# A nanobody at the surface of YjcF

The starting design is a 119-residue nanobody modelled against YjcF, a putative N-acetyltransferase from Paracoccaceae. Every structure and effect described here comes from computational prediction, not measurement.

Target sequence: MSVAQTTDIALCQSIRKIVFTDEQGVSTADEVDGMDETSVHFLSYLNDKPVGTARVFIKDGSAKIGRVCVLKDARGTYQGQALIQACLDWAREQGHPRAVLGAQLDALGFYEGFGFKAYGDVFNDAGIDHRMMELFL

Starting design: ELQLVESGGGLVQAGGSLTVSCAASGFTLSRYLMGWSRQAPGKERELVAAIYIGGITGYADTVKGRFTISRDNAKNTLYLQMNSLKPEDTAMYYCAKSSFKGGRYINYWGQGTQVTVSG

Modelled complex:
């Protein structure tokens, strides 16, 4: 299986730095928000090498998925799908009734494919426009 | 009790088409990551296609564009439509239900259905 839960937060953060900070220009202050130590972290692998990550923490009784990213060279290999599926499967197994995330506007269709539905207004987060999305488990 | 029963395998000529199916019981198929894997004699089992919750699909490069995974939620049945079949597609085809437990996926397999491509 190409996705596993991990306690290697530093590895997850290194992937996030490449994608969010180096590639997308998100500042370190916006990217590192103090939630990593209380979150559950996931890695995806391509040919036994870590290439993607996601995290989940509980916010207001919901499983909040965030920091979903895949290294450029591994895009188009279903890593993002695998990461989201694992986060949802984890949340369901833990008994959480609802998953939420803030999706970049150009990613709404990706999450809609899992059954997420957008709600609320567009908001800016770290310089990138988003909408909240939810899926009941 | 959880069961996965594959059917529809058989002998088919190269270039032909075949659909295999997997009847699931004891759980709701659409709530889980489901997939098809195959194993040729002397080879390791390989993932062929997956269908995620919400209906998103993914394929191995060797079958992309030729194979289509789908499901019928009313019948609780998973399908694999195989087109443009090649002799190297000859294998036992297995249906899988994937569950995420203890930080990793655990697969539950059916008995398999044999697909043999001649020519």
């Amino acid at each position: 299986m190409s996705v596993a839960q991990t306690t290697d937060i530093a590895l997850c953060q290194s992937i996030r730095k490449i994608v969010f900070t180096d590639e997308q220009g998100v500042s370190t202050a916006d990217e590192v928000d103090g939630m990593d130590e209380t979150s559950v972290h996931f890695l995806s692998y391509l040919n036994d090498k870590p290439v993607g990550t996601a995290r989940v923490f509980i916010k207001d009784g919901s499983a909040k998925i965030g920091r979903v990213c895949v290294l450029k060279d591994a895009r188009g290999t279903y890593q993002g799908q695998a990461l989201i599926q694992a986060c949802l499967d984890w949340a369901r197994e833990q008994g959480h009734p609802r998953a939420v995330l803030g999706a970049q506007l150009d990613a709404l269709g990706f999450y809609e494919g899992f059954g997420f539905k957008a709600y609320g207004d567009v908001f800016n987060d770290a310089g990138i426009d988003h909408r909240m999305m939810e899926l009941f488990l | 009790e959880l069961q996965l029963v594959e059917s529809g395998g058989g002998l088919v000529q190269a270039g032909g088409s075949l659909t295999v199916s997997c009847a699931a019981s004891g759980f709701t198929l659409s709530r889980y990551l489901m997939g098809w894997s195959r194993q040729a004699p002397g080879k390791e089992r390989e993932l062929v296609a997956a269908i995620y919750i919400g209906g998103i699909t993914g394929y191995a490069d060797t079958v992309k564009g030729r194979f289509t995974i789908s499901r019928d939620n009313a019948k609780n049945t998973l399908y694999l439509q195989m087109n443009s079949l090649k002799p190297e597609d000859t294998a036992m085809y297995y249906c899988a239900k994937s569950s995420f437990k203890g930080g990793r996926y655990i697969n539950y397999w059916g008995q398999g259905t044999q697909v043999t491509v001649s020519g």

Residues are numbered sequentially along each chain, not by an antibody scheme, and all swaps are in the binder.

All three binding loops reach the target. In CDR1, R31 makes a backbone hydrogen bond with target R92, bringing two positive charges close together, while L33 rests against target Q85. In CDR2, Y52, I53 and I56 cover a helical patch formed by target Q81, Q85, G113 and F114.

In CDR3, F100 lies against target F42, A86, D89 and W90, and K101 meets target E93. Binder G103 pairs its backbone with that of target Q5, and Y105 hydrogen-bonds to target D89 and the backbone of target A86.

Each mutant is built on and compared with the best design so far, called the current lead.

## CDR2 and the target's helices

What is the binding outcome of G55V?

Prediction: An improvement. Glycine only grazes target G113, whereas valine nestles against it and gains a hydrogen bond between the two backbones. A small nonpolar side chain can cover the surface that a target glycine leaves exposed, which may help seat the loop. This mutant becomes the current lead.

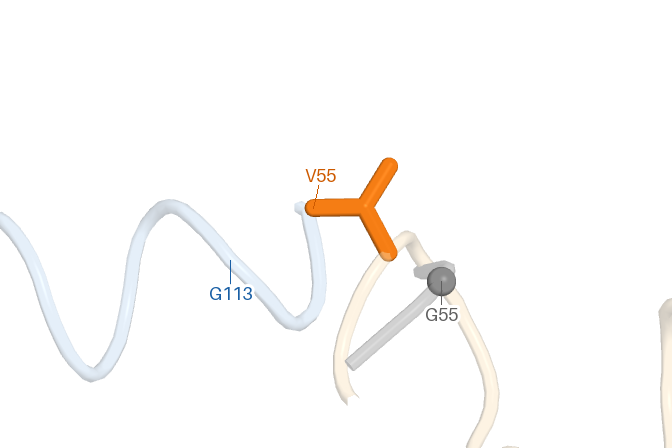
G55V beside target G113, with the old side chain in gray, the new one in orange and the target in blue. These views use one predicted model apiece and draw its polar contacts as dashes; the description keeps to bonds found in a majority of the models.

Is complex formation favoured or disfavoured by G54T + F100I?

Prediction: Strongly disfavoured. In the lead, G54 brushes target G113 and F114, while F100 spreads across target F42, A86, D89 and W90. The mutant cannot be placed reliably. Isoleucine may cover too little of the ring's patch, or threonine may distort CDR2. Neither swap is kept.

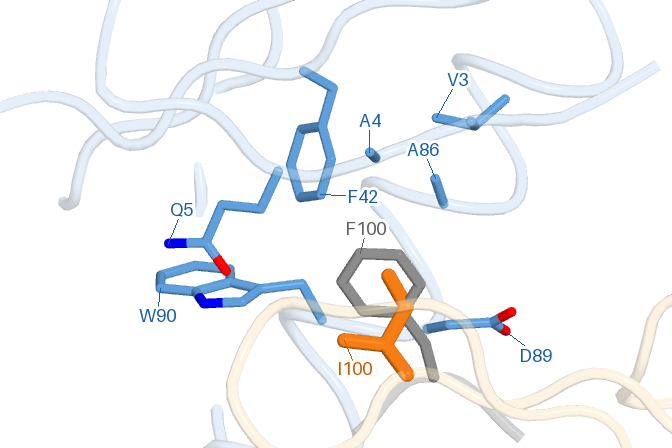
F100I among target residues including F42, A86, D89 and W90.

Would I53Q + G54Q hurt how this binder sticks to the target?

Prediction: Yes, badly. Binder I53 lies against target Q85 and L88 and makes a backbone hydrogen bond with the former. With two glutamines, no dependable binding arrangement emerges. Long polar chains may fit poorly where a nonpolar residue and a glycine sat. The lead stands.

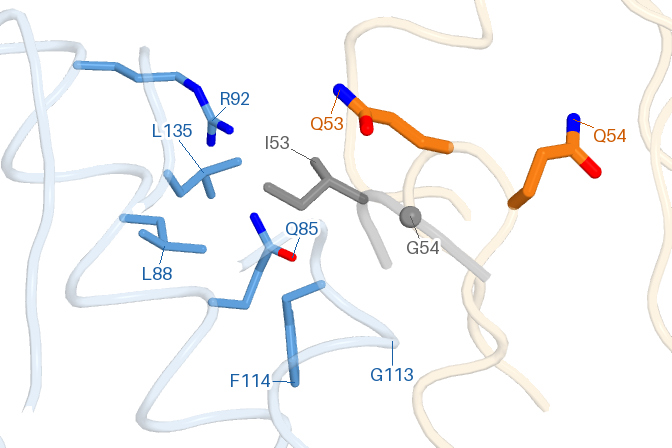
I53Q + G54Q near target Q85, L88, G113 and F114.

## CDR3 beside target Q5 and A86

What does Y59V + Y105N do to binding?

Prediction: A large reduction. Binder Y59 only skims target Y78, but Y105 both contacts and hydrogen-bonds to target A86 and D89. The mutant's placement is uncertain. Asparagine lacks tyrosine's reach and broad face, a plausible cost, though Y59V may contribute too. Both swaps are dropped.

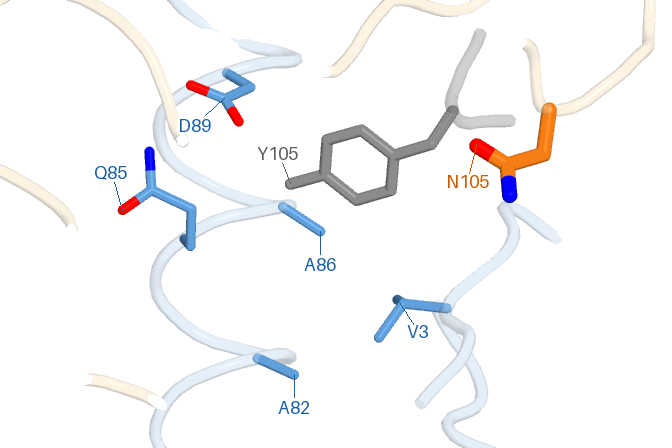
Y105N laid onto the earlier design's pose, near target V3, Q85, A86 and D89.

Does V55G + G103N favour or disfavour the complex?

Prediction: Strongly disfavoured. The first swap removes the valine that helped at target G113, and the second alters the residue paired with the backbone of target Q5. No trustworthy complex results, and either swap could be responsible. The lead retains V55 and G103.

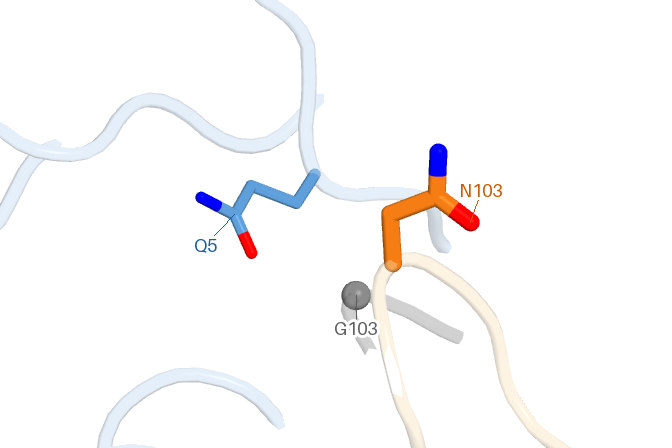
G103N beside target Q5.

Would G103Y alone weaken the binder's hold?

Prediction: Yes, greatly. Glycine forms a backbone hydrogen bond with target Q5, while the tyrosine mutant finds no convincing position. Glycine fits tight spaces and adopts backbone angles that other residues resist, and this loop may need either property. The lead is unchanged.

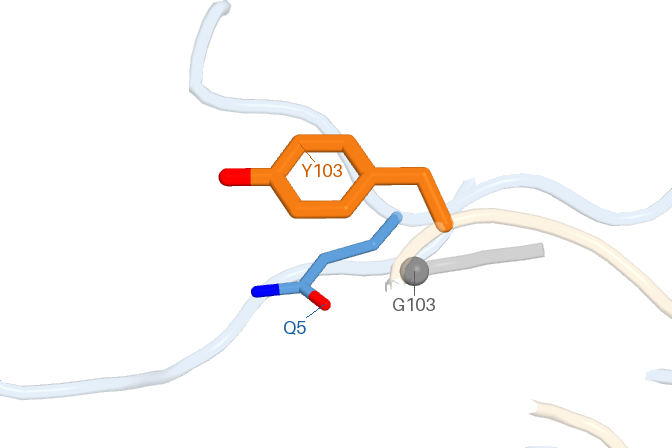
G103Y beside target Q5.

What is the binding outcome of I56V + Y105F?

Prediction: An improvement. Valine keeps isoleucine's contacts with target Q81, G113 and F114. Phenylalanine gives up tyrosine's hydrogen bonds and sits against target V3, Q85 and A86, a partly nonpolar patch that plausibly suits a plain ring.

Elsewhere, Y59 gains a backbone hydrogen bond with target Y78 as binder K64 loses touch with it. Binder R31 settles against target R92, and F100 trades target W90 for V3. Neither swap can take sole credit, and both join G55V in the current lead.

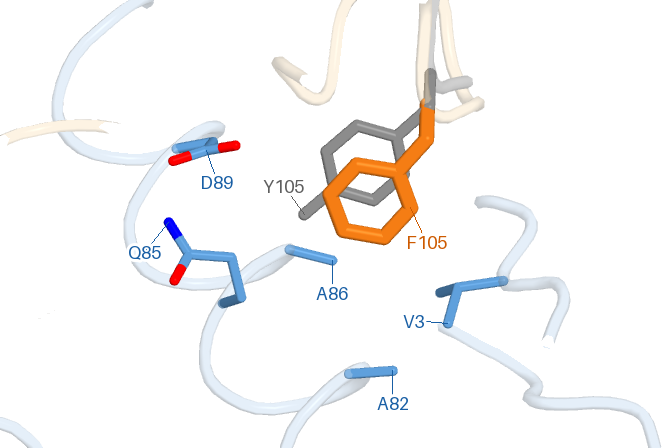
Y105F with target V3, A82, Q85, A86 and D89.

Is complex formation favoured or disfavoured by Y52S + G103D?

Prediction: Strongly disfavoured. Binder Y52 spans target M1, Q81, Q85 and F114, but serine reaches only the last. Aspartate preserves the backbone bond with target Q5. New contacts appear at target A82, Y78 and F110, while Y59's hydrogen bond and R31's packing disappear. Losing the ring, the glycine or both could explain the drop, and the lead stays.

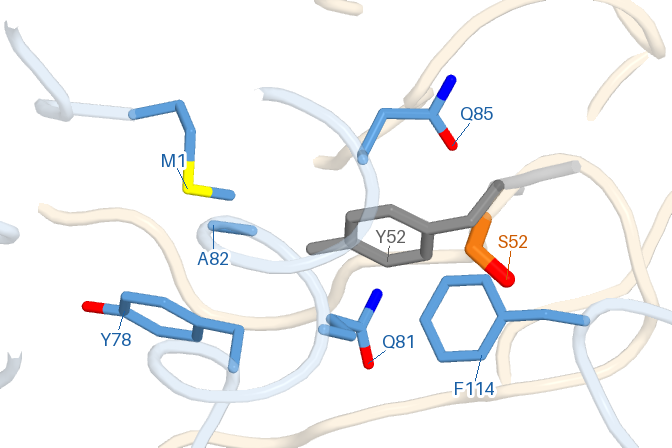
Y52S among target residues including M1, Q81, Q85 and F114.

## Around target Y78 and D89

Would T57M + S99N hurt binding?

Prediction: Yes, severely. Binder T57 and S99 make only glancing contact with target Y78 and D89, respectively, yet the mutant has no reliable placement. Those contacts do not explain so large a loss. Neither swap carries forward.

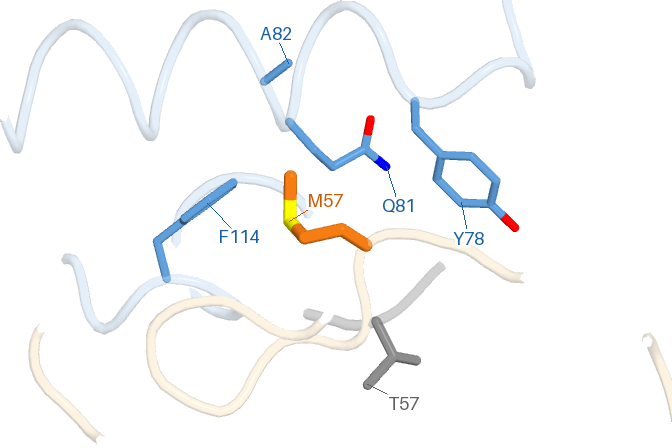
T57M laid onto the earlier design's pose, near target Y78, Q81, A82 and F114.

How does binding respond to V56W + F105H?

Prediction: A large reduction. Tryptophan keeps valine's partners and adds packing and a hydrogen bond at target F110. Histidine bonds to target D89 but loses phenylalanine's contacts with target V3 and Q85. Binder Y52 also parts from target F114, and Y59 and F100 lose their backbone hydrogen bonds. The new bonds may come at the expense of the wider fit, and the lead is retained.

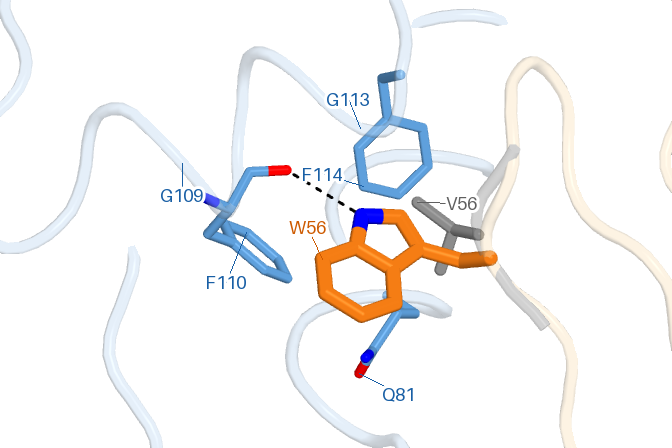
V56W with target Q81, G109, F110, G113 and F114.

## Backbone contacts at target Q5 and R92

Does G103L favour or disfavour the complex?

Prediction: Strongly disfavoured. Leucine keeps the backbone bond with target Q5 and even adds packing there, so the contacts do not account for the result. Together with G103Y, this suggests that the loop depends on glycine's backbone freedom. The lead keeps G103.

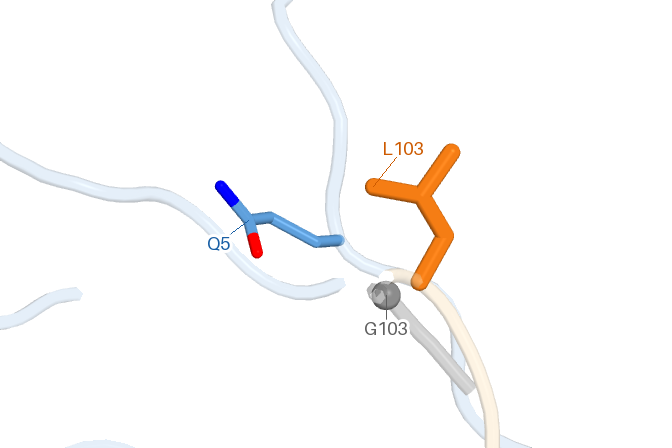
G103L beside target Q5.

Would R31Y + G103N loosen the binder's grip?

Prediction: Yes, by a lot. Binder R31 touches target R92 and makes a backbone hydrogen bond with it despite their like charges. Tyrosine would remove that repulsion, but the mutant cannot be positioned with confidence. Since G103 is also replaced, the result says little about tyrosine itself. Both swaps are discarded.

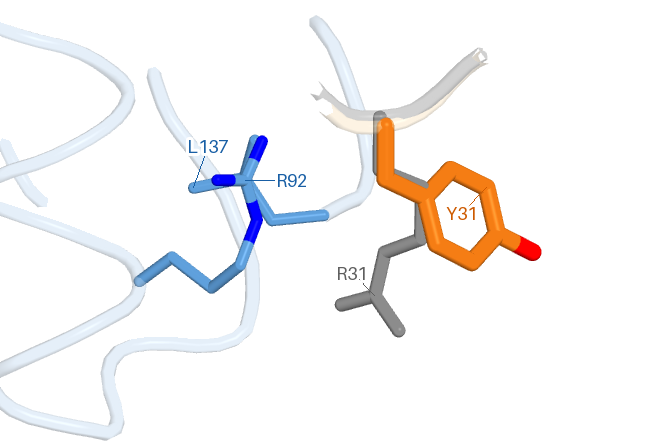
R31Y laid onto the earlier design's pose, near target R92 and L137.

What is the binding outcome of R31K + V56I?

Prediction: A reduction. Lysine keeps the backbone bond with target R92, shedding both arginine's packing and the close approach of like charges. Isoleucine meets target Q81, G113 and F114 just as valine does. Its extra bulk or the lost arginine packing may be the cost. The lead holds.

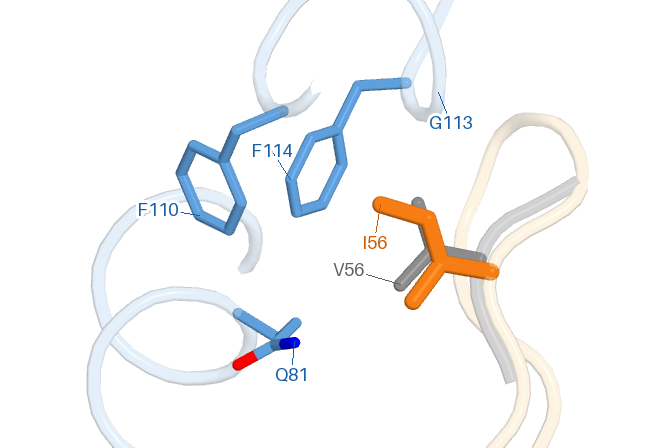
V56I with target Q81, F110, G113 and F114.

## The surface from target Q81 to D89

Is complex formation favoured or disfavoured by V55H + F100R?

Prediction: Strongly disfavoured. In the lead, V55 sits against target G113, while F100 contacts target V3, A4, Q5, F42, A86 and D89. No dependable arrangement emerges for the mutant. Arginine may be a poor match for that largely nonpolar patch despite the nearby aspartate, and histidine may crowd CDR2. Neither is kept.

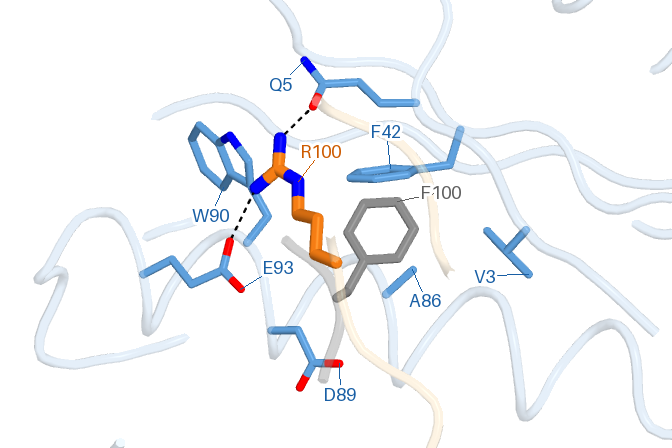
F100R among target residues including V3, F42, A86, D89 and E93.

Would R31K + Y52F hurt how this binder sticks?

Prediction: No, it should actually help. Lysine again keeps the backbone bond with target R92 without arginine's packing or close charge. Phenylalanine retains tyrosine's contacts with target M1, Q81, Q85 and F114, suggesting that the hydroxyl is dispensable. Eased repulsion or a less polar ring could contribute, but R31K fares worse alongside V56I and neither swap is tested alone. Both enter the current lead.

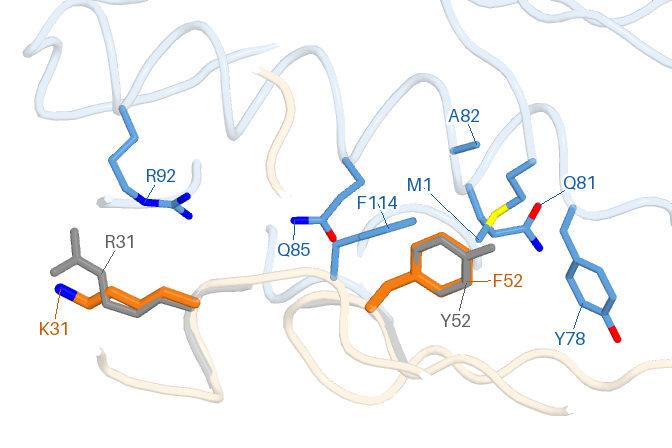
R31K + Y52F with target residues including M1, Q81, Q85, R92 and F114.

What does G54T + F105I do to binding?

Prediction: A large reduction. Binder G54 lightly meets target G113 and F114, and F105 covers target V3, Q85 and A86. The mutant's position is unresolved. A branched chain may replace the flat ring poorly, but every mutant that alters G54 also fares badly, so the cause stays open. The lead is unchanged.

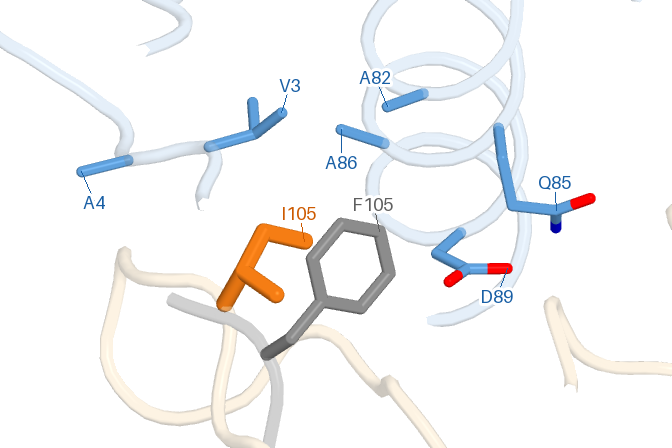
F105I among target residues including V3, Q85, A86 and D89.

## The whole interface

The best design carries R31K + Y52F + G55V + I56V + Y105F. It is predicted to bind far better than the start, with a confidently modelled interface.

Final design: ELQLVESGGGLVQAGGSLTVSCAASGFTLSKYLMGWSRQAPGKERELVAAIFIGVVTGYADTVKGRFTISRDNAKNTLYLQMNSLKPEDTAMYYCAKSSFKGGRFINYWGQGTQVTVSG

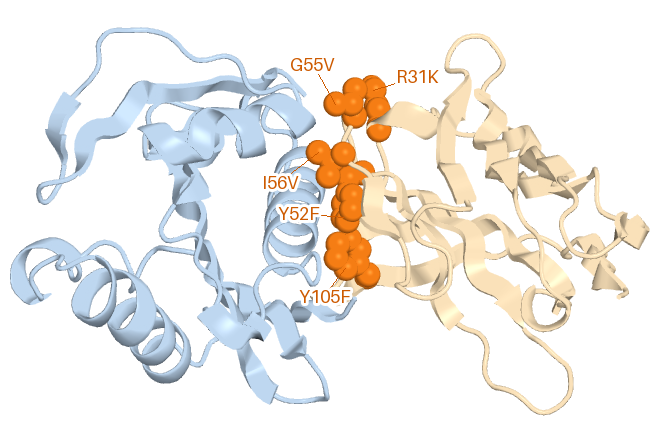
The final complex, with the target in pale blue, the binder in pale orange and side chains that differ from the start as orange spheres.

The predictions favour plain aromatic rings at binder positions 52, 100 and 105. F52 covers target M1, Q81, Q85 and F114, while F100 and F105 share the patch around target V3 and A86. They also favour compact nonpolar residues in CDR2, with I53 beside target Q85 and valines at 55 and 56 beside target G113.

Backbone hydrogen bonds frame this packing, linking binder K31, I53, V55, Y59, F100 and G103 to target R92, Q85, G113, Y78, D89 and Q5, respectively. Glycine at 103 is the clearest preference, since single swaps there are strongly disfavoured. Keeping binder G54, T57 and S99 also looks prudent, though that evidence comes only from paired swaps.

The predictions argue against replacing the rings with small, branched, strongly polar or charged side chains, and against bulky residues at 55 and 56, again judging from pairs. An added contact or hydrogen bond is not enough on its own: this target appears to favour close nonpolar packing that leaves the backbone bonds intact.